# Redesigning a nanobody paratope against a MoaD/ThiS family protein

The target is a bacterial protein of the MoaD/ThiS family, small ubiquitin-like folds that carry sulfur in cofactor biosynthesis. The binder is a nanobody, and its residues are numbered sequentially along the chain shown. Structures and outcomes here are all computed: a structure prediction model's interface score, not a laboratory assay, decided how each variant was judged.

Target sequence: MNQSETITITYLNRNGGGFAERVDLVQGTTIGQFLNQRDISVEHFTIRIVRGSQGGFTPSSDEPLQEGDRLSCVPLKIEGAIQA

Starting nanobody: QVQLVESGGGSVQAGGSLRLSCAASGSTLSTYVVGWFRQAPGKEREGVAALFPLEGFTYYADSVKGRFTVSLDNAKNTVYLQMNSLKPEDTALYYCAAVEDLFGPFLKPSNYDYWGQGTQVTVSA

The site is mostly β-strand surface on the target. L12, F19, A20 and V50 provide greasy ground, R22, R48 and R70 bring positive charge, and R14, G17 and G18 lie in loops. In the starting model, CDR2 of the nanobody covered L12, V50 and S72, with binder E55 in a salt bridge to target R70. CDR3 ran beside target residues 18 to 22, where binder G104 and F106 made backbone hydrogen bonds to A20 and G18.

Each variant below was built on the best design up to that point, which I call the reference.

## G104→Y

In the G104→Y variant, the interaction with the target was predicted to be much weakened, and the reference was kept. G104, in CDR3, had paired backbone to backbone with target A20. With tyrosine there, the model gave no reliable placement of the loop. Probably a large ring was too bulky for a spot where glycine had no side chain at all.

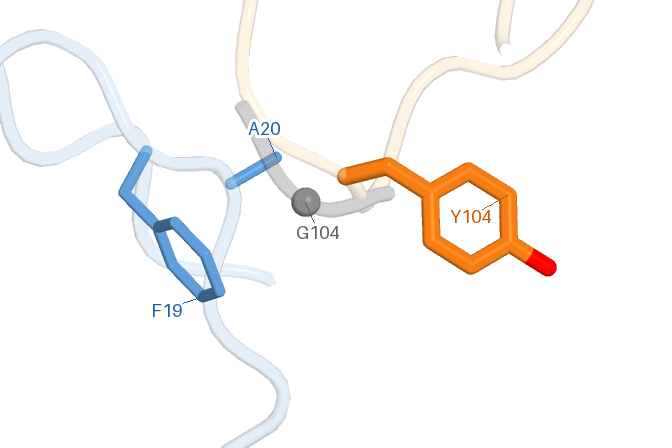
Close-up of G104→Y laid onto the earlier design's pose, with the old side chain in gray, the new one in orange and target residues F19 and A20 in blue. Only one of the repeated predictions is pictured each time, with dashes for its possible hydrogen bonds; the text counts only contacts that most of the models share.

## P53→Y / G104→P

This variant paired a CDR2 change, P53→Y, with a CDR3 change, G104→P. It was predicted to bind the target far less tightly than the reference, which stayed in place. P53 had only brushed target I82, whereas G104 held the backbone bond to A20. Proline has no backbone NH to offer, which may have cost that pairing, but neither change was tested alone here and the pose was not dependable.

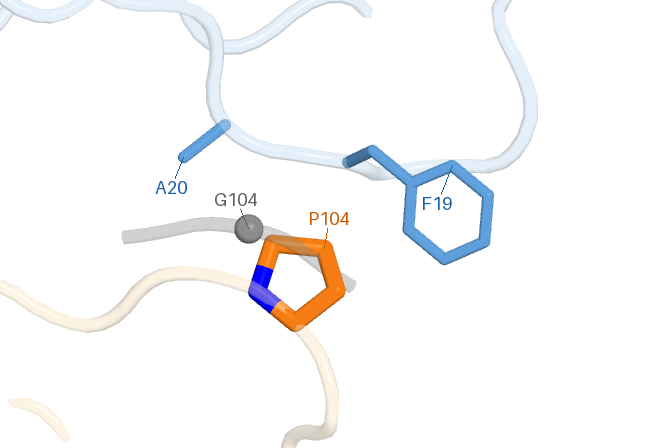
Close-up of G104→P, with target residues F19 and A20.

## G104→P / F106→H

Looking at G104→P with F106→H, both in CDR3, the predicted binding verdict was strongly unfavorable; the reference did not change. F106 had packed against target L12, G18, F19 and A20, and its backbone had bonded to G18. Histidine is more polar than phenylalanine, so it probably suited that greasy patch less well. With proline also at 104, the damage can't be divided between the two, and the model settled on no trustworthy pose.

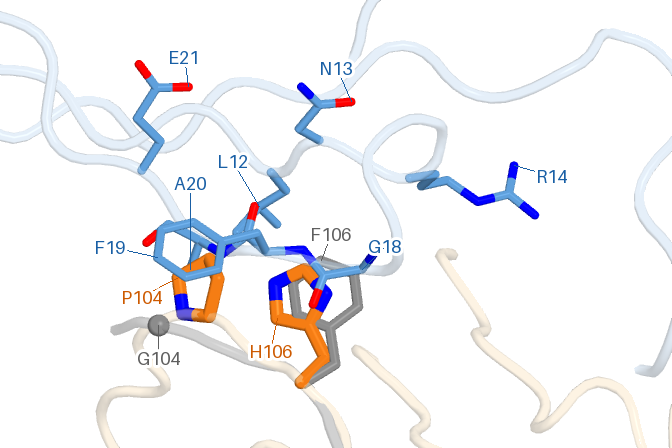
Close-up of G104→P and F106→H laid onto the earlier design's pose, with target residues L12, N13, R14, G18, F19, A20 and E21.

## F52→E / F106→M

The F52→E / F106→M variant, modelled in complex with the target, was seemingly a much weaker binder, so the reference stood. F52 in CDR2 had rested on target L12, and F106 in CDR3 had covered L12, G18, F19 and A20. Glutamate put a charge where a greasy ring had met leucine, a likely penalty. Methionine stayed greasy but gave up the ring. The two changes came together, and their new contacts could not be placed with confidence.

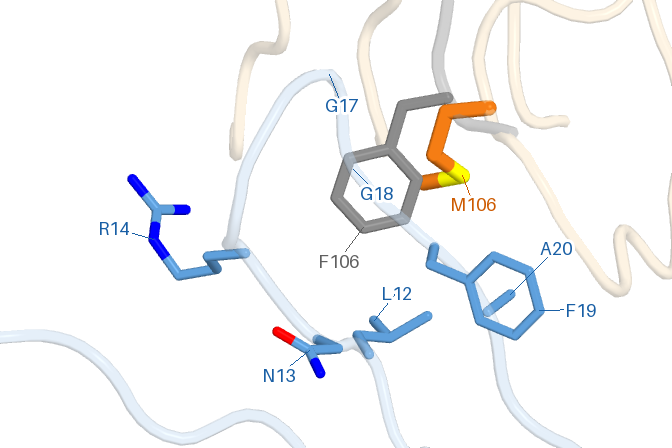
Close-up of F106→M, with target residues L12, N13, R14, G17, G18, F19 and A20.

## G56→F

My guess, from the model, is that G56→F strengthens binding by a wide margin; it became the new reference. Binder G56, in CDR2, had made only slight contact with target V74 and I82. Phenylalanine packed against R48 and I82, most simply read as a broad aromatic surface filling space that glycine had left open. Nearby, binder L54 gained a backbone hydrogen bond to R48 and E55 gained one to S72, while P105 lost its packing on F19.

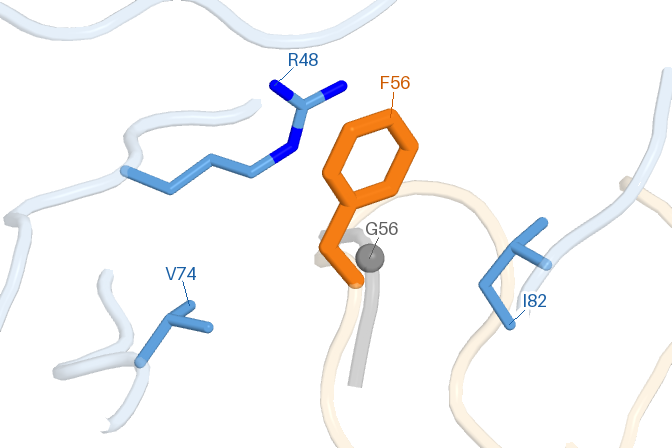
Close-up of G56→F, with target residues R48, V74 and I82.

## E55→H / L102→V

Grafting E55→H in CDR2 and L102→V in CDR3 onto the reference was predicted to loosen its grip on the target, and the variant was dropped. E55 had packed on target L12, V50 and R70 and formed a salt bridge with R70. Histidine touched the same residues, plus L71 and S72, but the salt bridge was gone. Residue 102 grazed A20 before and after. Losing the negative charge opposite R70 is the likelier cause, though the pair was not separated.

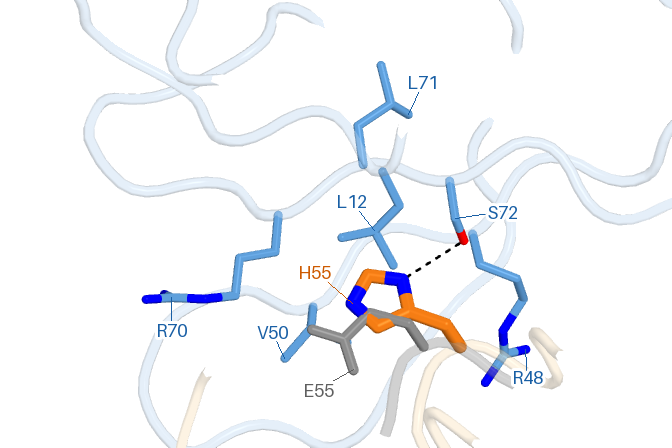
Close-up of E55→H, with target residues L12, R48, V50, R70, L71 and S72.

## L54→M / F57→I

In the L54→M / F57→I variant, the interaction with the target was predicted to be preserved, and the reference was retained. Both changes lay in CDR2. M54 kept the backbone hydrogen bond to target R48 and the packing on V50. I57 still covered L12, R14 and S72, and reached V74 as well. Swapping one greasy side chain for another of moderate size seems to have been tolerated at both positions, at least in combination.

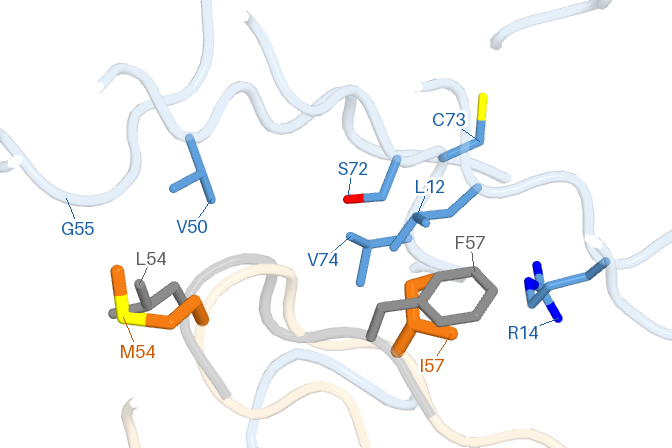
Close-up of L54→M and F57→I, with target residues L12, R14, V50, G55, S72, C73 and V74.

## E55→D / F103→E

The variant carrying E55→D in CDR2 and F103→E in CDR3 was predicted to bind the target more tightly than the reference, and it took over that role. D55 kept the packing on target L12, V50 and R70 and the salt bridge to R70, but not the backbone bond to S72. F103 had packed on T10 and R22; E103 gave up T10 and formed a salt bridge with R22. An acid facing an arginine is a sensible match, but the gain belongs to the pair, since neither change was tried alone.

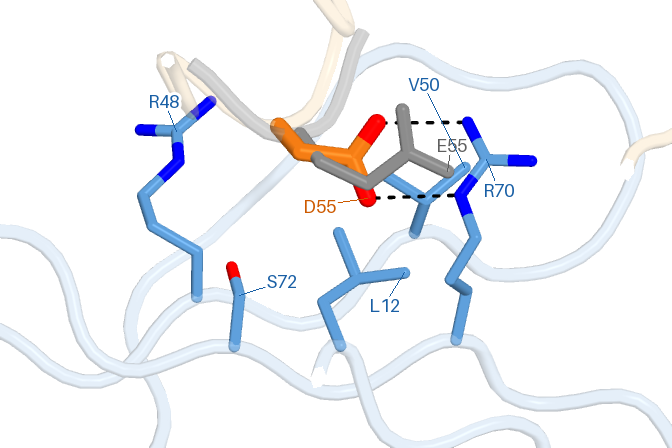
Close-up of E55→D, with target residues L12, R48, V50, R70 and S72.

## D55→P / F56→Y

Looking at D55→P with F56→Y, neighbours in CDR2, the predicted binding verdict was strongly unfavorable, and the reference held. D55 had provided the salt bridge to target R70, and F56 had packed on R48 and I82. Proline cannot carry the charge that met R70, a probable part of the loss. Tyrosine is close to phenylalanine in shape, but its own effect was not isolated, and the model offered no firm pose.

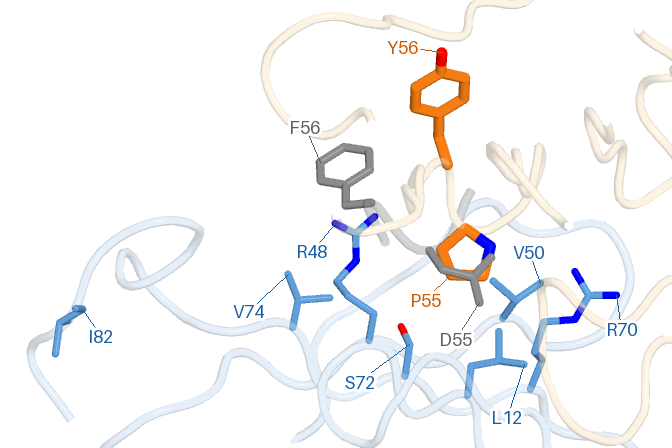
Close-up of D55→P and F56→Y, with target residues L12, R48, V50, R70, S72, V74 and I82.

## T58→I / L102→Y

The variant with T58→I in CDR2 and L102→Y in CDR3, modelled in complex with the target, was seemingly a weaker binder, and it was not carried forward. I58 kept its backbone bond to target R14 but moved its packing from I82 to G80. Y102 packed on A20, which L102 had only grazed. Several contacts were gained and none was clearly lost, so the contacts do not explain this result.

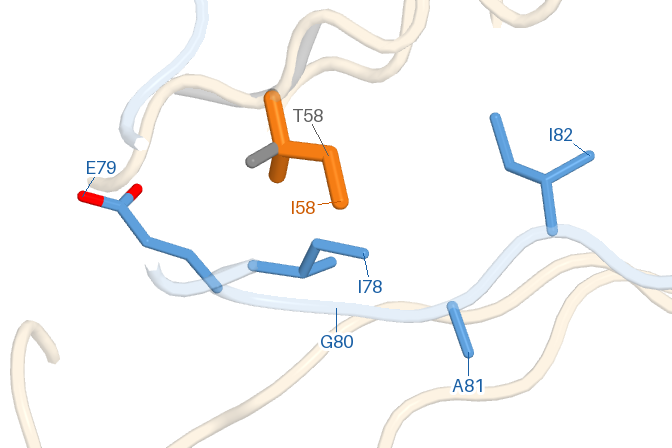
Close-up of T58→I, with target residues I78, E79, G80, A81 and I82.

## L102→I

My guess, from the model, is that L102→I leaves binding about unchanged, so the reference stayed. In CDR3, L102 had come only marginally near target A20 and R22. I102 made a backbone hydrogen bond to R22. The two side chains are equally greasy and the same size, which fits so small an effect.

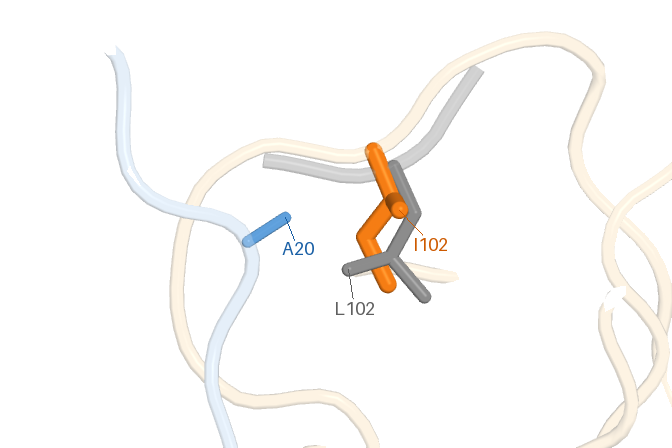
Close-up of L102→I, with target residue A20.

## D55→R / F56→L

Grafting D55→R and F56→L, both in CDR2, onto the reference was predicted to loosen its grip on the target severely; the reference remained. D55 had bridged to target R70. Arginine there would set positive charge against positive charge, a likely cause of trouble. F56 had packed on R48 and I82, and leucine offers less surface for that, but its share is unknown. No convincing pose came out of the model.

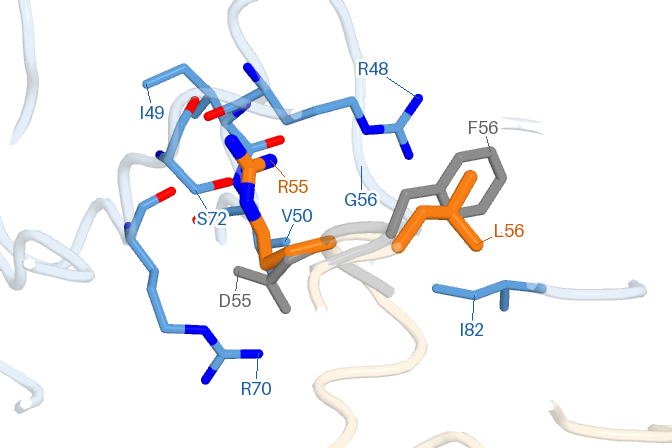
Close-up of D55→R and F56→L laid onto the earlier design's pose, with target residues R48, I49, V50, G56, R70, S72 and I82.

## F57→R / P105→T

In the F57→R / P105→T variant, the interaction with the target was predicted to be much weakened, and the reference was kept. F57 in CDR2 had covered target L12, R14 and S72, while P105 in CDR3 had lain only loosely against G18 and F19. Arginine brought a positive charge close to R14 and onto greasy L12, which probably hurt. The threonine came along with it, though, and the pose was unreliable.

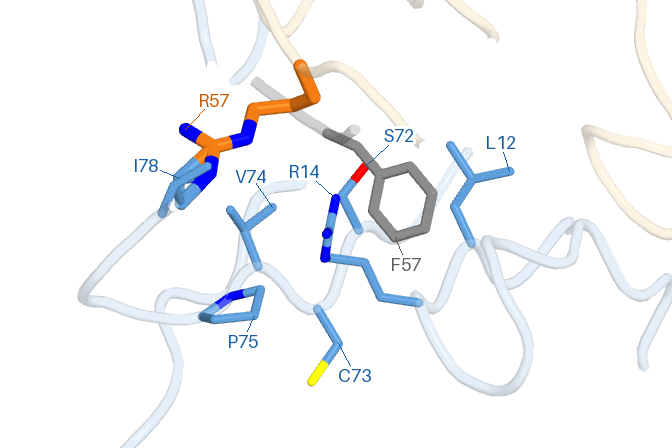
Close-up of F57→R, with target residues L12, R14, S72, C73, V74, P75 and I78.

## S30→R

The S30→R variant was predicted to bind the target about as tightly as the reference, which was left as it was. S30, in CDR1, had no lasting contact with the target, and R30 only skimmed target G55. A side chain at the margin of the interface had little to gain or lose.

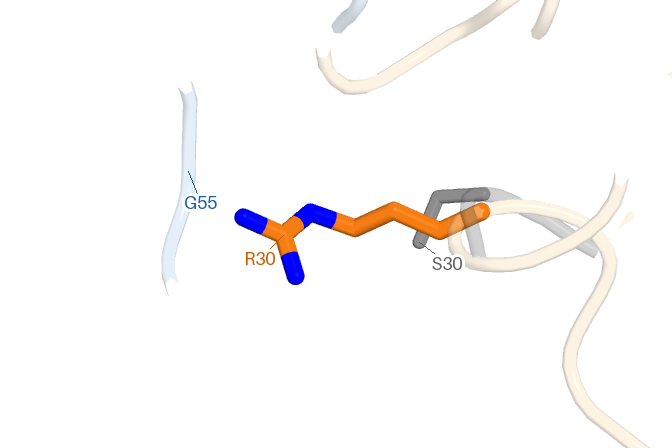
Close-up of S30→R, with target residue G55.

## F56→E / F106→S

Looking at F56→E in CDR2 with F106→S in CDR3, the predicted binding verdict was strongly unfavorable, and the reference survived. F56 had packed on target R48 and I82; F106 had covered L12, N13, G18, F19 and A20. Serine is small and polar, so it probably left that greasy patch uncovered. Glutamate could in principle have suited R48, but the pair was tested only together and without a settled pose.

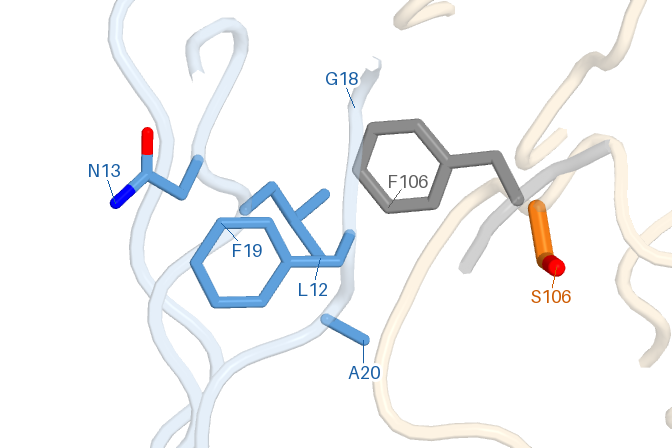
Close-up of F106→S laid onto the earlier design's pose, with target residues L12, N13, G18, F19 and A20.

## F52→L / L102→I

The variant combining F52→L in CDR2 with L102→I in CDR3, modelled in complex with the target, was seemingly a stronger binder, and it became the reference. L52 still packed on target L12 and R70, and I102 again bonded through its backbone to R22. Binder D101 gained a salt bridge to R70, and D55 regained a backbone bond to S72. L102→I alone had been neutral on this same background, so the gain points to F52→L or to the two acting together.

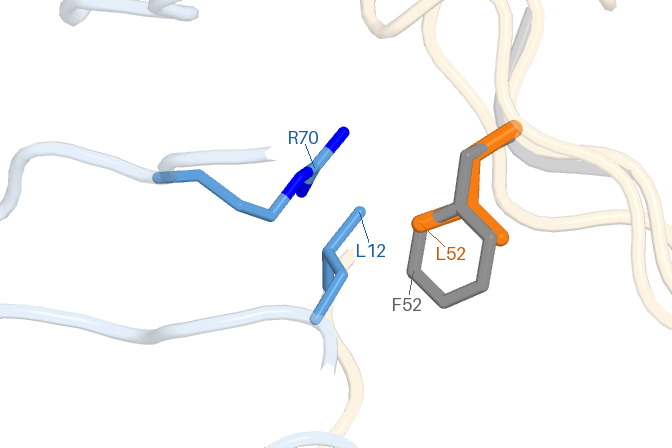
Close-up of F52→L, with target residues L12 and R70.

## Y59→E / G104→T

My guess, from the model, is that Y59→E in CDR2 together with G104→T in CDR3 weakens binding greatly; the reference was unchanged. Y59 had packed on target R14, G17 and G18 and hydrogen-bonded to the backbone of both glycines. E59 kept no steady contact. T104 packed on F19 and A20 but lost the backbone bond to A20. Both sites gave something up, so the blame stays shared.

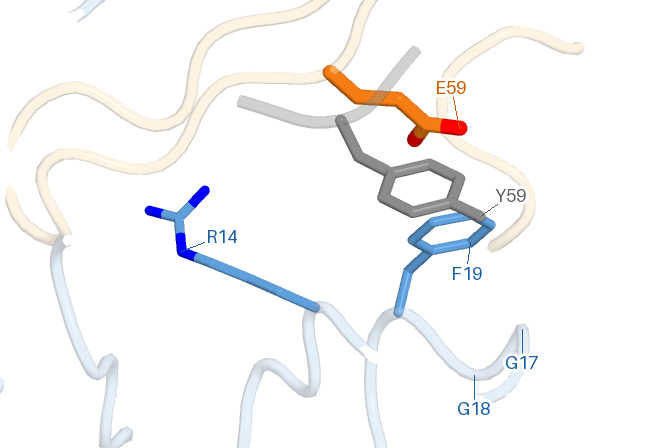
Close-up of Y59→E, with target residues R14, G17, G18 and F19.

## L54→F

Grafting L54→F onto the reference was predicted to loosen its grip on the target severely, and the change was rejected. In CDR2, F54 kept the backbone bond to target R48 and the packing on V50, and added G55. The salt bridge between binder D101 and R70 disappeared. The larger, stiffer ring probably fitted less well than leucine.

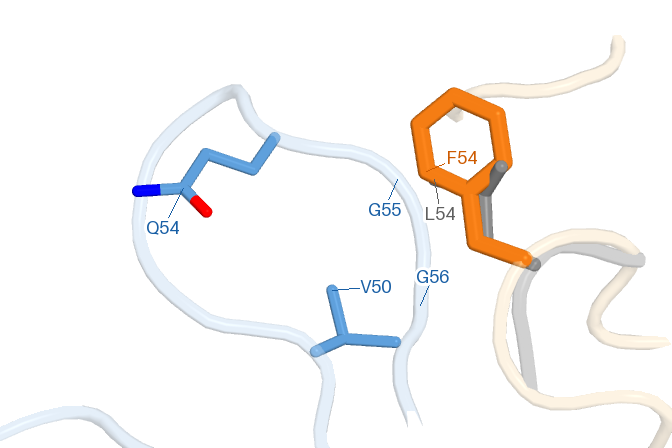
Close-up of L54→F, with target residues V50, Q54, G55 and G56.

## G104→F

In the G104→F variant, the interaction with the target was predicted to be much weakened, so the reference stood. F104 in CDR3 packed on target T10, L12, F19 and A20, but the backbone bond to A20 was lost, as was binder L52's packing on L12 and R70. The bulk of the ring probably displaced better contacts than it made.

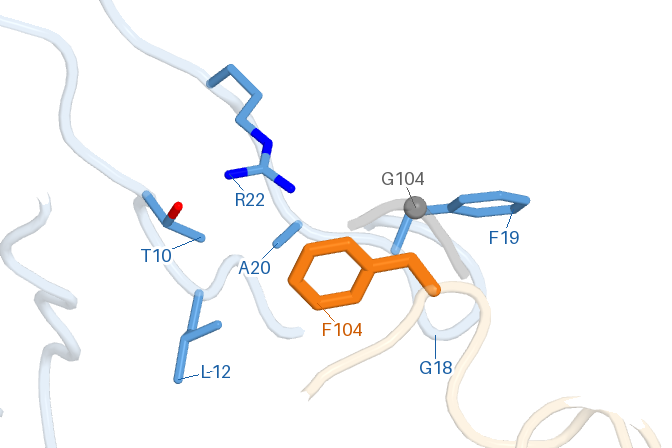
Close-up of G104→F, with target residues T10, L12, G18, F19, A20 and R22.

## The final design

The best design overall was the F52→L / L102→I variant, which also carried G56→F, E55→D and F103→E. It was predicted to bind far better than the starting nanobody.

Final nanobody: QVQLVESGGGSVQAGGSLRLSCAASGSTLSTYVVGWFRQAPGKEREGVAALLPLDFFTYYADSVKGRFTVSLDNAKNTVYLQMNSLKPEDTALYYCAAVEDIEGPFLKPSNYDYWGQGTQVTVSA

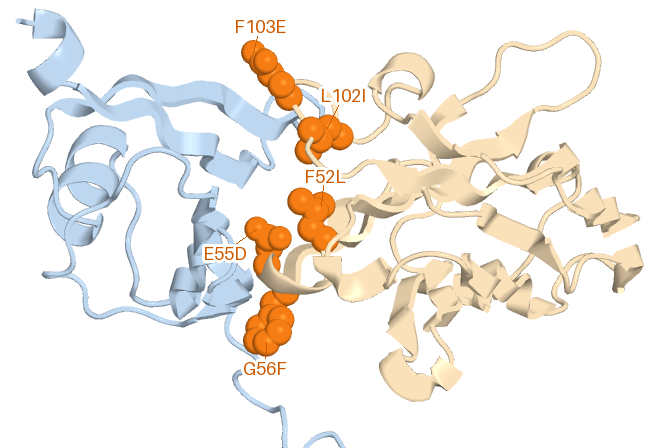
The whole final complex, with the target in pale blue, the binder in pale orange and the side chains that differ from the start as orange spheres.

## What this target wants from a binder

The predictions favor a greasy CDR2 that carries one well-placed acid. Position 55 should be acidic, facing target R70: aspartate and glutamate both served, while histidine, proline and arginine all did worse, each alongside another change. Position 56 wants phenylalanine, the clearest single gain; tyrosine, leucine and glutamate failed there only in company, so they are doubtful rather than excluded. Leucine looks good at 52, beside L12 and R70. Position 54 favors leucine, or perhaps methionine, but not phenylalanine. Position 57 should stay greasy, and arginine is best avoided. Tyrosine is the safe choice at 59, near R14, G17 and G18.

In CDR3, glycine at 104 is the firmest rule: tyrosine and phenylalanine each failed alone, and proline and threonine failed in pairs. Phenylalanine at 106 is well supported, since histidine, methionine and serine all accompanied large losses, though never by themselves. Glutamate at 103 suits R22, with its credit shared with E55→D. Position 102 tolerates leucine or isoleucine.

Above all, avoid bringing positive charge to the arginine-lined parts of this site, or bulk to places where the backbone needs to come close.